The starting design was a nanobody set against a secretion system C-terminal sorting domain-containing protein from Bacteroidota. All structures and binding effects described here were computed, not measured.

Target sequence: MKKNYLLIIVLLTSTLSFGQLSNSEPRNGYNQIDGFAVYPNPITNGSFRISFTQGTTKELKVYDMLGKLVLAKNVRRNVLIKVDKLNPGIYILRVEEDGKKATRKLVIE

Starting nanobody, numbered sequentially rather than by an antibody scheme: QVQLQESGGGLVQPGGSLRLSCAASGSIFGILSSGWYRQTPGNQRELVATINIRGSTYYADSLKGRFTISRENAENTVYLQMNSLKPEDTAIYYCKYLLLIGGDIVEDYWGQGTQVTVSS

The predicted pose of the binder on its target:
């Protein structure tokens, strides 16, 4: 019967796709931006600071847990970001610099 | 080592229904949200629906209540029920998981895509 061939084909394609990525724990989205730091987290006083090693332009976007964009900003250096108008909850910060990406969970209290 | 298995696509007549599923397996630390996107040739991938860890859902306005997202936590599986399908719903549908991978670090994981074709 042909079931074994289908399983073998699926396993082979999965293995090839996995091998092409080459990382066992894909953390390619993790901290690709030099010196990227966010603090404090949790955010307790309506603002947080972002810092970087490089002075190049970064695109910052904050999304709620449903994927709605709630804040967008372009920055070059360390910056204080005000979020006092956002409701308490979990948010996703996405930062992009020259093709490099980083994503963090933010907690606003 | 996260793997996504999409299924449920195919060819359907206008007015018909399909149910997409996407099971996540492997080394899963935490799921913050999951959802479905779709893409037609020459266009950007667009959001269809999301569901977060608390079960709250969001749908693109263009769906007008025809699609329902749901999940089964025991199997790490997200579903998209698509009813009253129209030719304009023809697209490749991708599932996406937003996974917590350590501390506050988050990553997107995308499925390979499944074709949905609504033909007259």
């Amino acid at each position: 019967m042909k079931k074994n061939y289908l399983l073998i084909i699926v396993l082979l394609t999965s293995t090839l796709s996995f091998g092409q990525l080459s990382n066992s724990e894909p953390r390619n989205g993790y901290n690709q931006i030099d010196g990227f730091a966010v603090y404090p987290n949790p955010i307790t006083n309506g603002s947080f600071r972002i810092s970087f090693t490089q002075g190049t332009t970064k695109e910052l976007k904050v999304y709620d847990m449903l994927g709605k964009l709630v804040l967008a900003k372009n920055v070059r250096r360390n910056v204080l970001i005000k979020v006092d108008k956002l409701n308490p909850g979990i948010y996703i910060l996405r930062v992009e610099e020259d093709g490099k990406k980083a994503t963090r969970k933010l907690v606003i209290e | 080592q996260v793997q996504l298995q999409e299924s449920g696509g195919g060819l359907v007549q206008p007015g018909g229904s399909l149910r997409l599923s996407c099971a996540a397996s492997g080394s899963i630390f935490g799921i913050l949200s999951s959802g479905w996107y779709r893409q037609t040739p020459g266009n950007q991938r667009e959001l269809v629906a999301t569901i977060n860890i608390r079960g709250s859902t969001y749908y693109a306005d263009s769906l007008k209540g025809r699609f329902t997202i749901s999940r089964e936590n025991a199997e790490n599986t997200v579903y998209l029920q698509m009813n009253s399908l129209k030719p304009e719903d023809t697209a490749i549908y991708y599932c996406k998981y937003l996974l917590l991978i350590g501390g506050d670090i988050v990553e997107d994981y995308w499925g390979q895509g499944t074709q949905v074709t609504v033909s007259s």

The binder's CDR3 ran alongside the target's Thr103–Lys105 strand, pairing with it through the backbones of Asp104 and Val106. Binder Asp104 and Asp108 formed salt bridges with target Lys105 and Arg94, respectively. CDR1 and CDR2 gathered around a target loop bearing Met65 and Leu66. Each mutant was made from, and compared with, the best design so far, called the incumbent.

Leu32→Tyr, in CDR1, was predicted to weaken binding greatly. Leucine had rested against the target's Met65, and the mutant could not be placed reliably. The larger, polar-tipped ring may not have fitted beside that methionine.

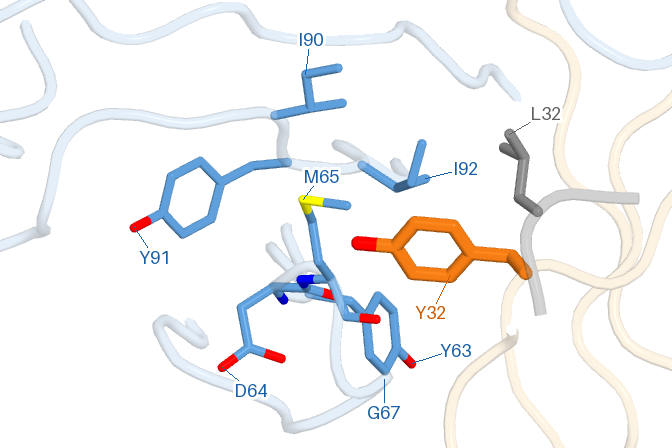
Leu32→Tyr near target Met65 and Ile92, with the old side chain gray, the new one orange and target residues blue. These views use one predicted model apiece and draw its polar contacts as dashes; the text counts only contacts that most of the models share.

With Asp104→Tyr, in CDR3, the modelled interface deteriorated sharply, leaving no dependable pose. Besides pairing backbones with target Lys105, the aspartate had formed a salt bridge with it and a hydrogen bond with target Asn41. Tyrosine gave up the charge and added bulk, and either could have mattered.

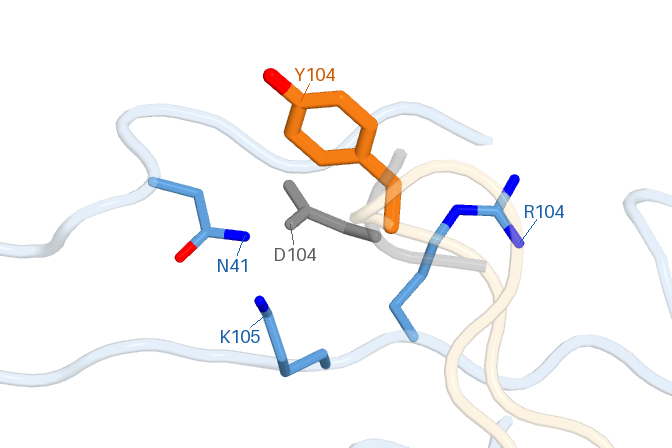
Asp104→Tyr with target Asn41, Arg104 and Lys105.

Ser56→Ile, in CDR2, was predicted to be neutral. Serine had lain against target Leu66, whereas isoleucine only grazed it in a shifted pose. The binder's Thr50 also lost its hydrogen bond to that leucine, and Asn52 its contact with it. The incumbent stayed.

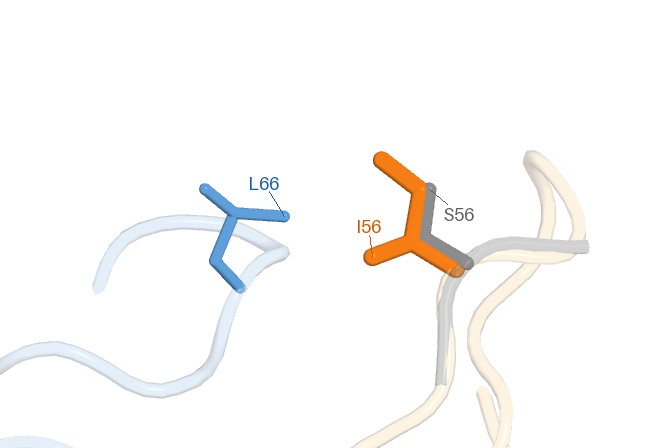
Ser56→Ile beside target Leu66.

The mutant combining Asp104→Gln, Val106→Thr and Asp108→His was predicted to bind far more weakly, and no reliable pose emerged. It removed the acids that paired with target Lys105 and Arg94 and made a strand-pairing valine more polar. Their separate effects could not be resolved.

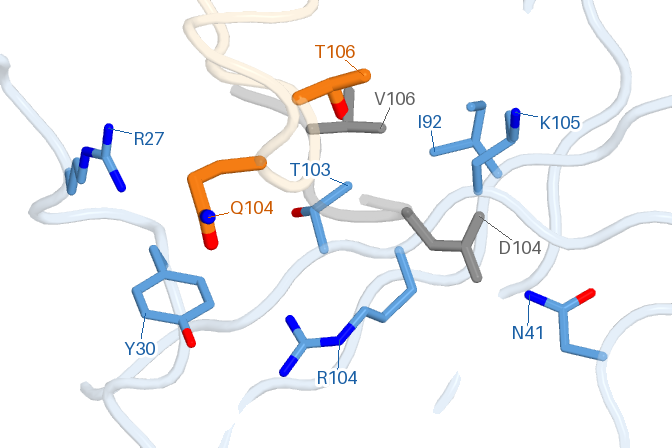
Asp104→Gln and Val106→Thr with target Asn41, Thr103 and Lys105.

Glu107→Ser, in CDR3, left predicted binding about the same and was not kept. Glutamate had touched target Arg27 and hydrogen-bonded to the backbone of target Asn28. Serine merely brushed target Tyr30, which binder Ile105 left as the pose moved. These loop contacts seemed dispensable.

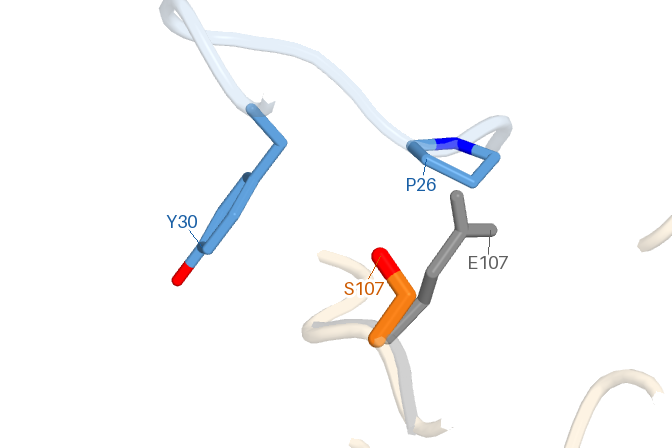
Glu107→Ser near target Pro26 and Tyr30.

Together, Asn52→Ile, Asp104→Arg and Ile105→Leu were predicted to be strongly deleterious. Asn52 had met target Met65 and Leu66, and Ile105 target Tyr30 and Arg104, but the mutant had no credible placement. Putting a positive charge opposite target Lys105 was a plausible cause, though it was not tested alone.

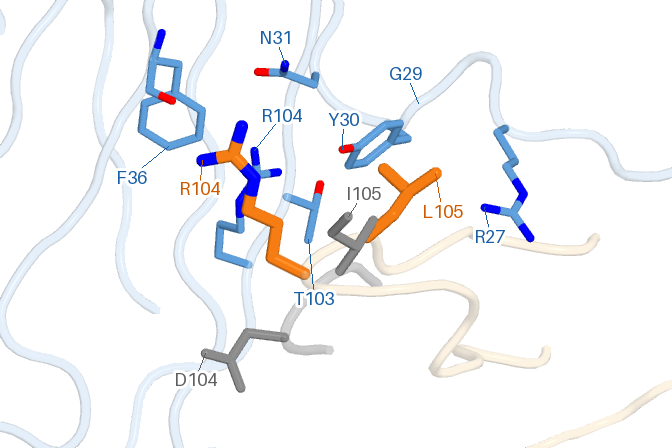
Asp104→Arg and Ile105→Leu with target Tyr30 and Arg104.

Asn52→Asp, in CDR2, was predicted to strengthen binding, and this mutant became the incumbent. Asparagine had touched both Met65 and Leu66 of the target, while aspartate, in a shifted pose, kept only Met65. The change added a negative charge at nearly constant size, but the contacts did not explain the gain.

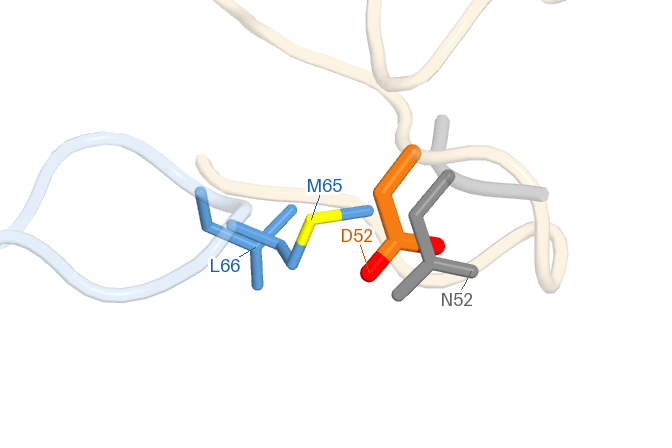
Asn52→Asp beside target Met65 and Leu66.

After Asp52→Tyr, the modelled interface deteriorated, so aspartate was retained. Tyrosine kept target Met65, reached Leu66 and hydrogen-bonded to its backbone, again with a change of pose. Extra contacts thus did not mean a better design, and the position may have suited a small acid more than a large ring.

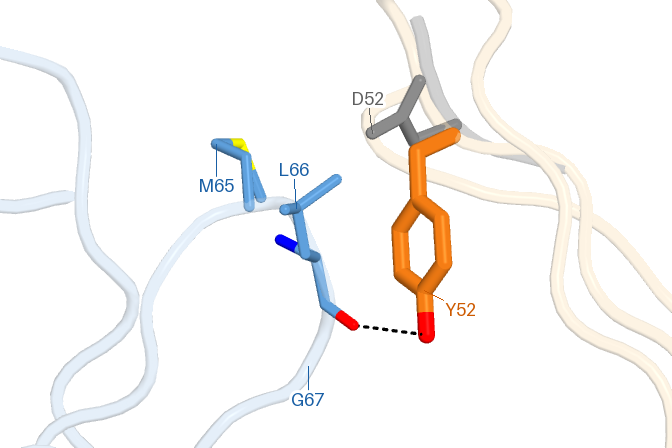
Asp52→Tyr with target Met65, Leu66 and Gly67.

Leu32→Asn, Asp104→Pro and Val106→Leu were jointly predicted to weaken binding severely, and the pose became uncertain. Leu32 had been only lightly touching target Met65 and Ile92, while the other two residues paired with the target strand. Proline lacks a backbone NH and leucine favors strands less than valine, so that pairing may have suffered.

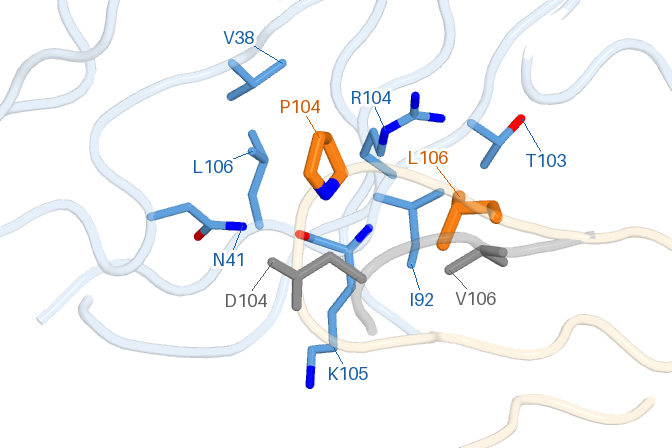
Asp104→Pro and Val106→Leu with target Asn41, Thr103 and Lys105.

Ile101→Pro, in CDR3, was predicted to be highly deleterious. Isoleucine had leaned on target Tyr30, and the proline mutant gave no trustworthy pose. Beyond changing that contact, proline's rigid backbone may have distorted the loop leading into the paired strand.

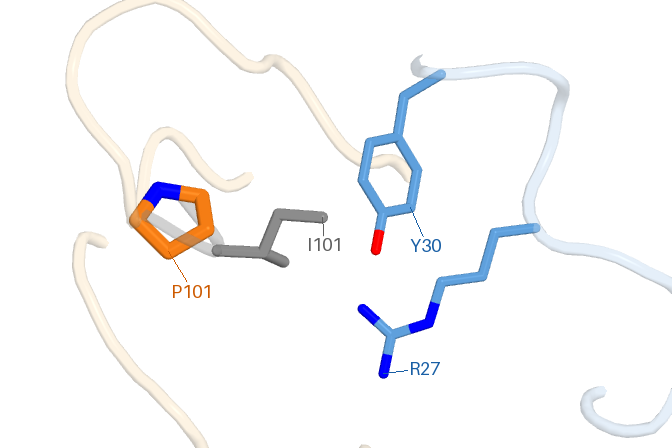
Ile101→Pro near target Arg27 and Tyr30.

The Tyr58→Arg mutant, altered in CDR2, was predicted to bind more tightly and took over as incumbent. Tyrosine had simply rested on target Leu66. Arginine touched target Leu66 and Lys68 and hydrogen-bonded to the backbones of Leu66 and Gly67, probably because its long, donor-rich side chain suited the loop's exposed carbonyls. Binder Ser33 also gained a hydrogen bond to the backbone of target Met65, and Ile53 a contact with that residue.

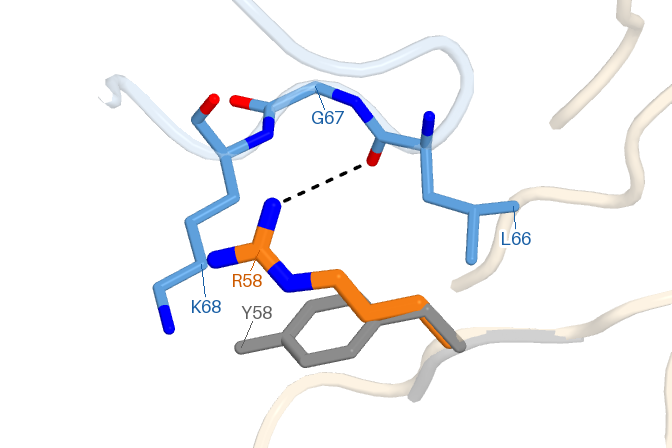
Tyr58→Arg with target Leu66, Gly67 and Lys68.

With Ile31→Phe, Thr50→Leu and Ser56→Ile, the modelled interface improved, and all three were carried forward. CDR1 position 31 made no lasting target contact before or after. Positions 50 and 56 went from skimming target Leu66 to sitting against it, plausibly giving it a more hydrophobic surround. As the pose shifted, binder Arg54 met target Met65 and binder Tyr109 left target Pro26. No single mutation could be credited, and Ser56→Ile alone had been neutral in an earlier background.

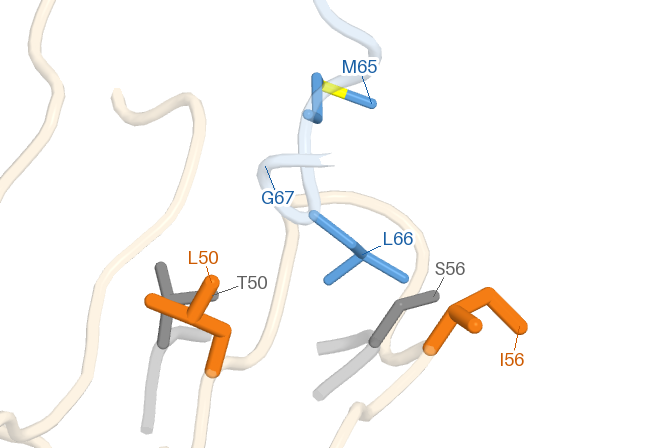
Thr50→Leu and Ser56→Ile around target Met65, Leu66 and Gly67.

Combining Leu50→Phe, Ile51→Ser and Asp104→Gln was predicted to weaken binding drastically, with no convincing pose. Leu50 had been seated against target Leu66, which Ile51 hardly reached. Crowding there, loss of support within CDR2 or loss of the salt bridge to target Lys105 could each have contributed.

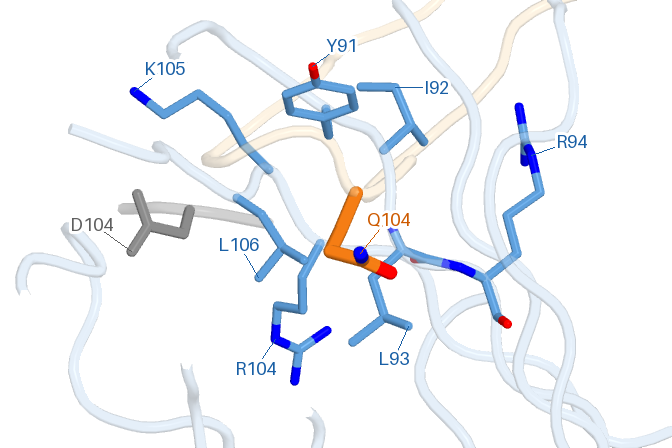
Asp104→Gln with target Arg104 and Lys105.

Under Arg54→Gln, Lys96→Glu and Val106→Thr, the modelled interface deteriorated badly and could no longer be located reliably. Arg54 had touched target Met65, and Val106 the target's Thr103–Lys105 strand. Lys96, in CDR3, had sat near the like-charged target Arg94, so glutamate looked complementary, but any benefit did not show in this combination.

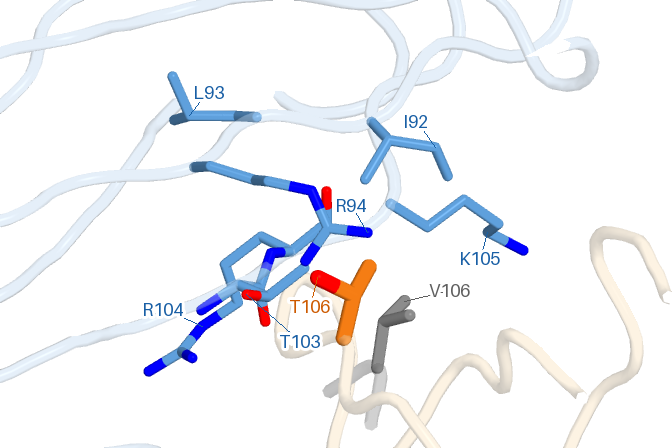
Val106→Thr with target Ile92, Thr103 and Lys105.

Glu107→Lys made no appreciable difference to predicted binding, and the incumbent stood. Glutamate had lain against target Arg27 and Tyr30, while lysine only just reached target Asn28. As with serine earlier, the result suggested that neither the charge nor these contacts counted for much.

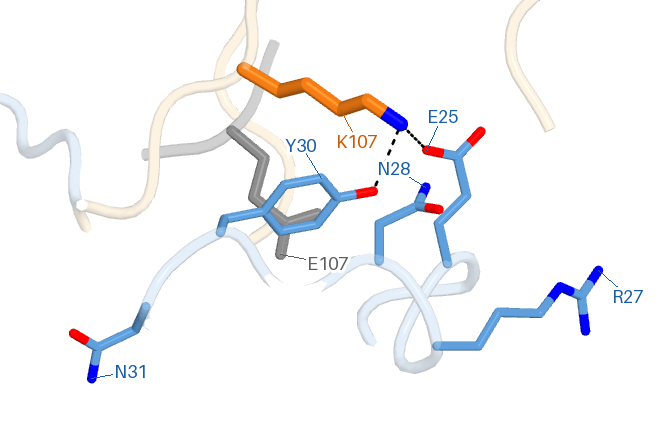
Glu107→Lys near target Arg27, Asn28 and Tyr30.

The mutant carrying Asp52→Leu, Leu98→Phe and Val106→Ser was predicted to bind much more weakly and lacked a reliable pose. Asp52 had by then been touching both target Met65 and Leu66, and Leu98, in CDR3, target Ile92. Added bulk at Ile92, the lost acid or a less hydrophobic residue on the paired strand might have been responsible.

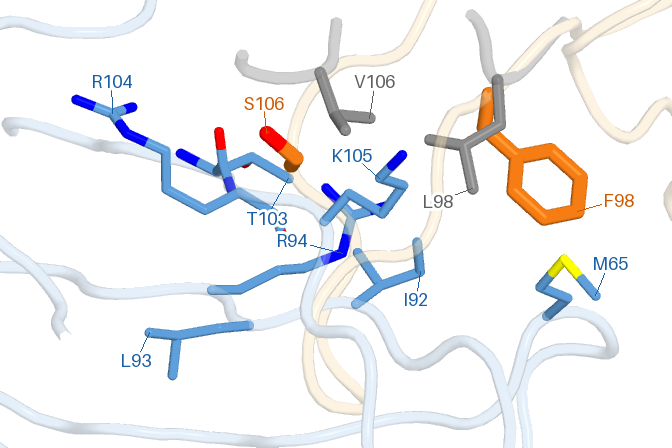
Val106→Ser and Leu98→Phe with target Ile92, Thr103 and Lys105.

Asp104→Phe was predicted to be severely deleterious, leaving the binder's placement unresolved. Like tyrosine, phenylalanine could not reproduce the salt bridge to target Lys105, and it had no polar group to offer target Asn41. Both single mutants pointed to a preference for a compact acid here.

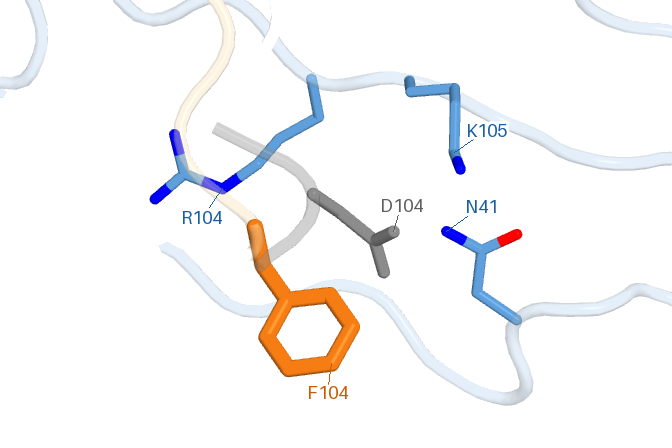
Asp104→Phe with target Asn41, Arg104 and Lys105.

Lys96→Val was predicted to weaken binding greatly, and no dependable pose was found. The contacts did not explain this, since the mutation removed an apparent repulsion with target Arg94. Lysine may instead have supported the shape of CDR3.

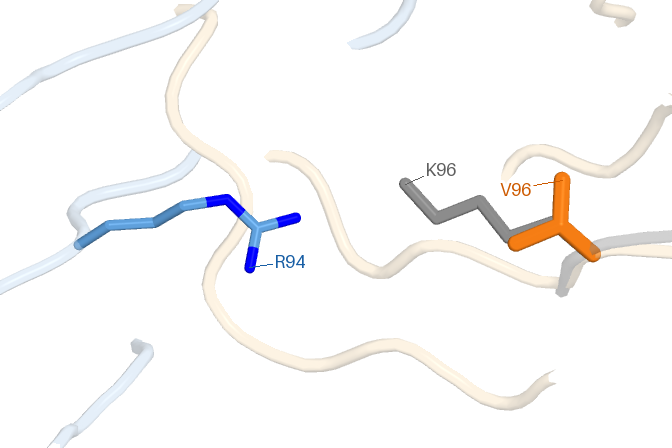
Lys96→Val near target Arg94.

The best design overall carried Ile31→Phe, Thr50→Leu, Asn52→Asp, Ser56→Ile and Tyr58→Arg. Its interface was modelled with confidence, and it was predicted to bind far more tightly than the starting design.

Final sequence: QVQLQESGGGLVQPGGSLRLSCAASGSIFGFLSSGWYRQTPGNQRELVALIDIRGITRYADSLKGRFTISRENAENTVYLQMNSLKPEDTAIYYCKYLLLIGGDIVEDYWGQGTQVTVSS

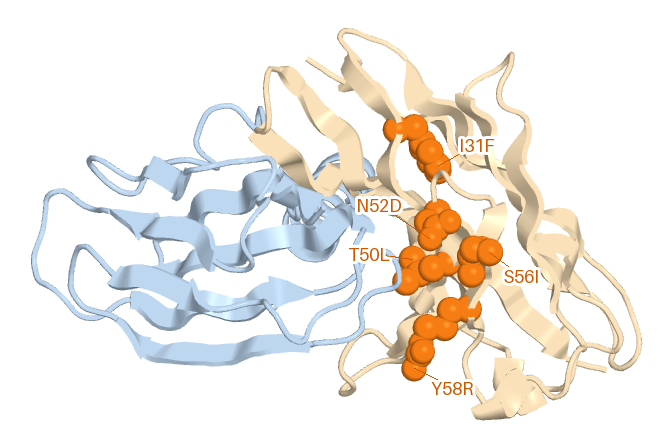
The final complex, with the target pale blue, the binder pale orange and side chains that differ from the start as orange spheres.

The predictions favored a binder that held two parts of this target. Along the target's Thr103–Lys105 strand, they favored the original CDR3: a small acid at 104 for target Lys105 and Asn41, and a hydrophobic, strand-forming valine at 106. Binder Leu98 against target Ile92 and Asp108 opposite target Arg94 accompanied these, although positions 98, 106 and 108 were never changed alone. Binder position 107 tolerated different sizes and charges.

Around the target's Met65–Leu66 loop, where the predicted gains arose, they favored leucine at binder position 32, aspartate at 52 and arginine at 58, the last able to reach the loop's backbone. Aliphatic side chains at 50 and 56 were favored as part of a set with Phe31. The predictions argued against tyrosine at binder positions 32 and 52, proline at 101 and valine in place of Lys96, despite that lysine's like-charged neighbor. Most consistently, they argued against giving up Asp104, as every mutant lacking it fared far worse.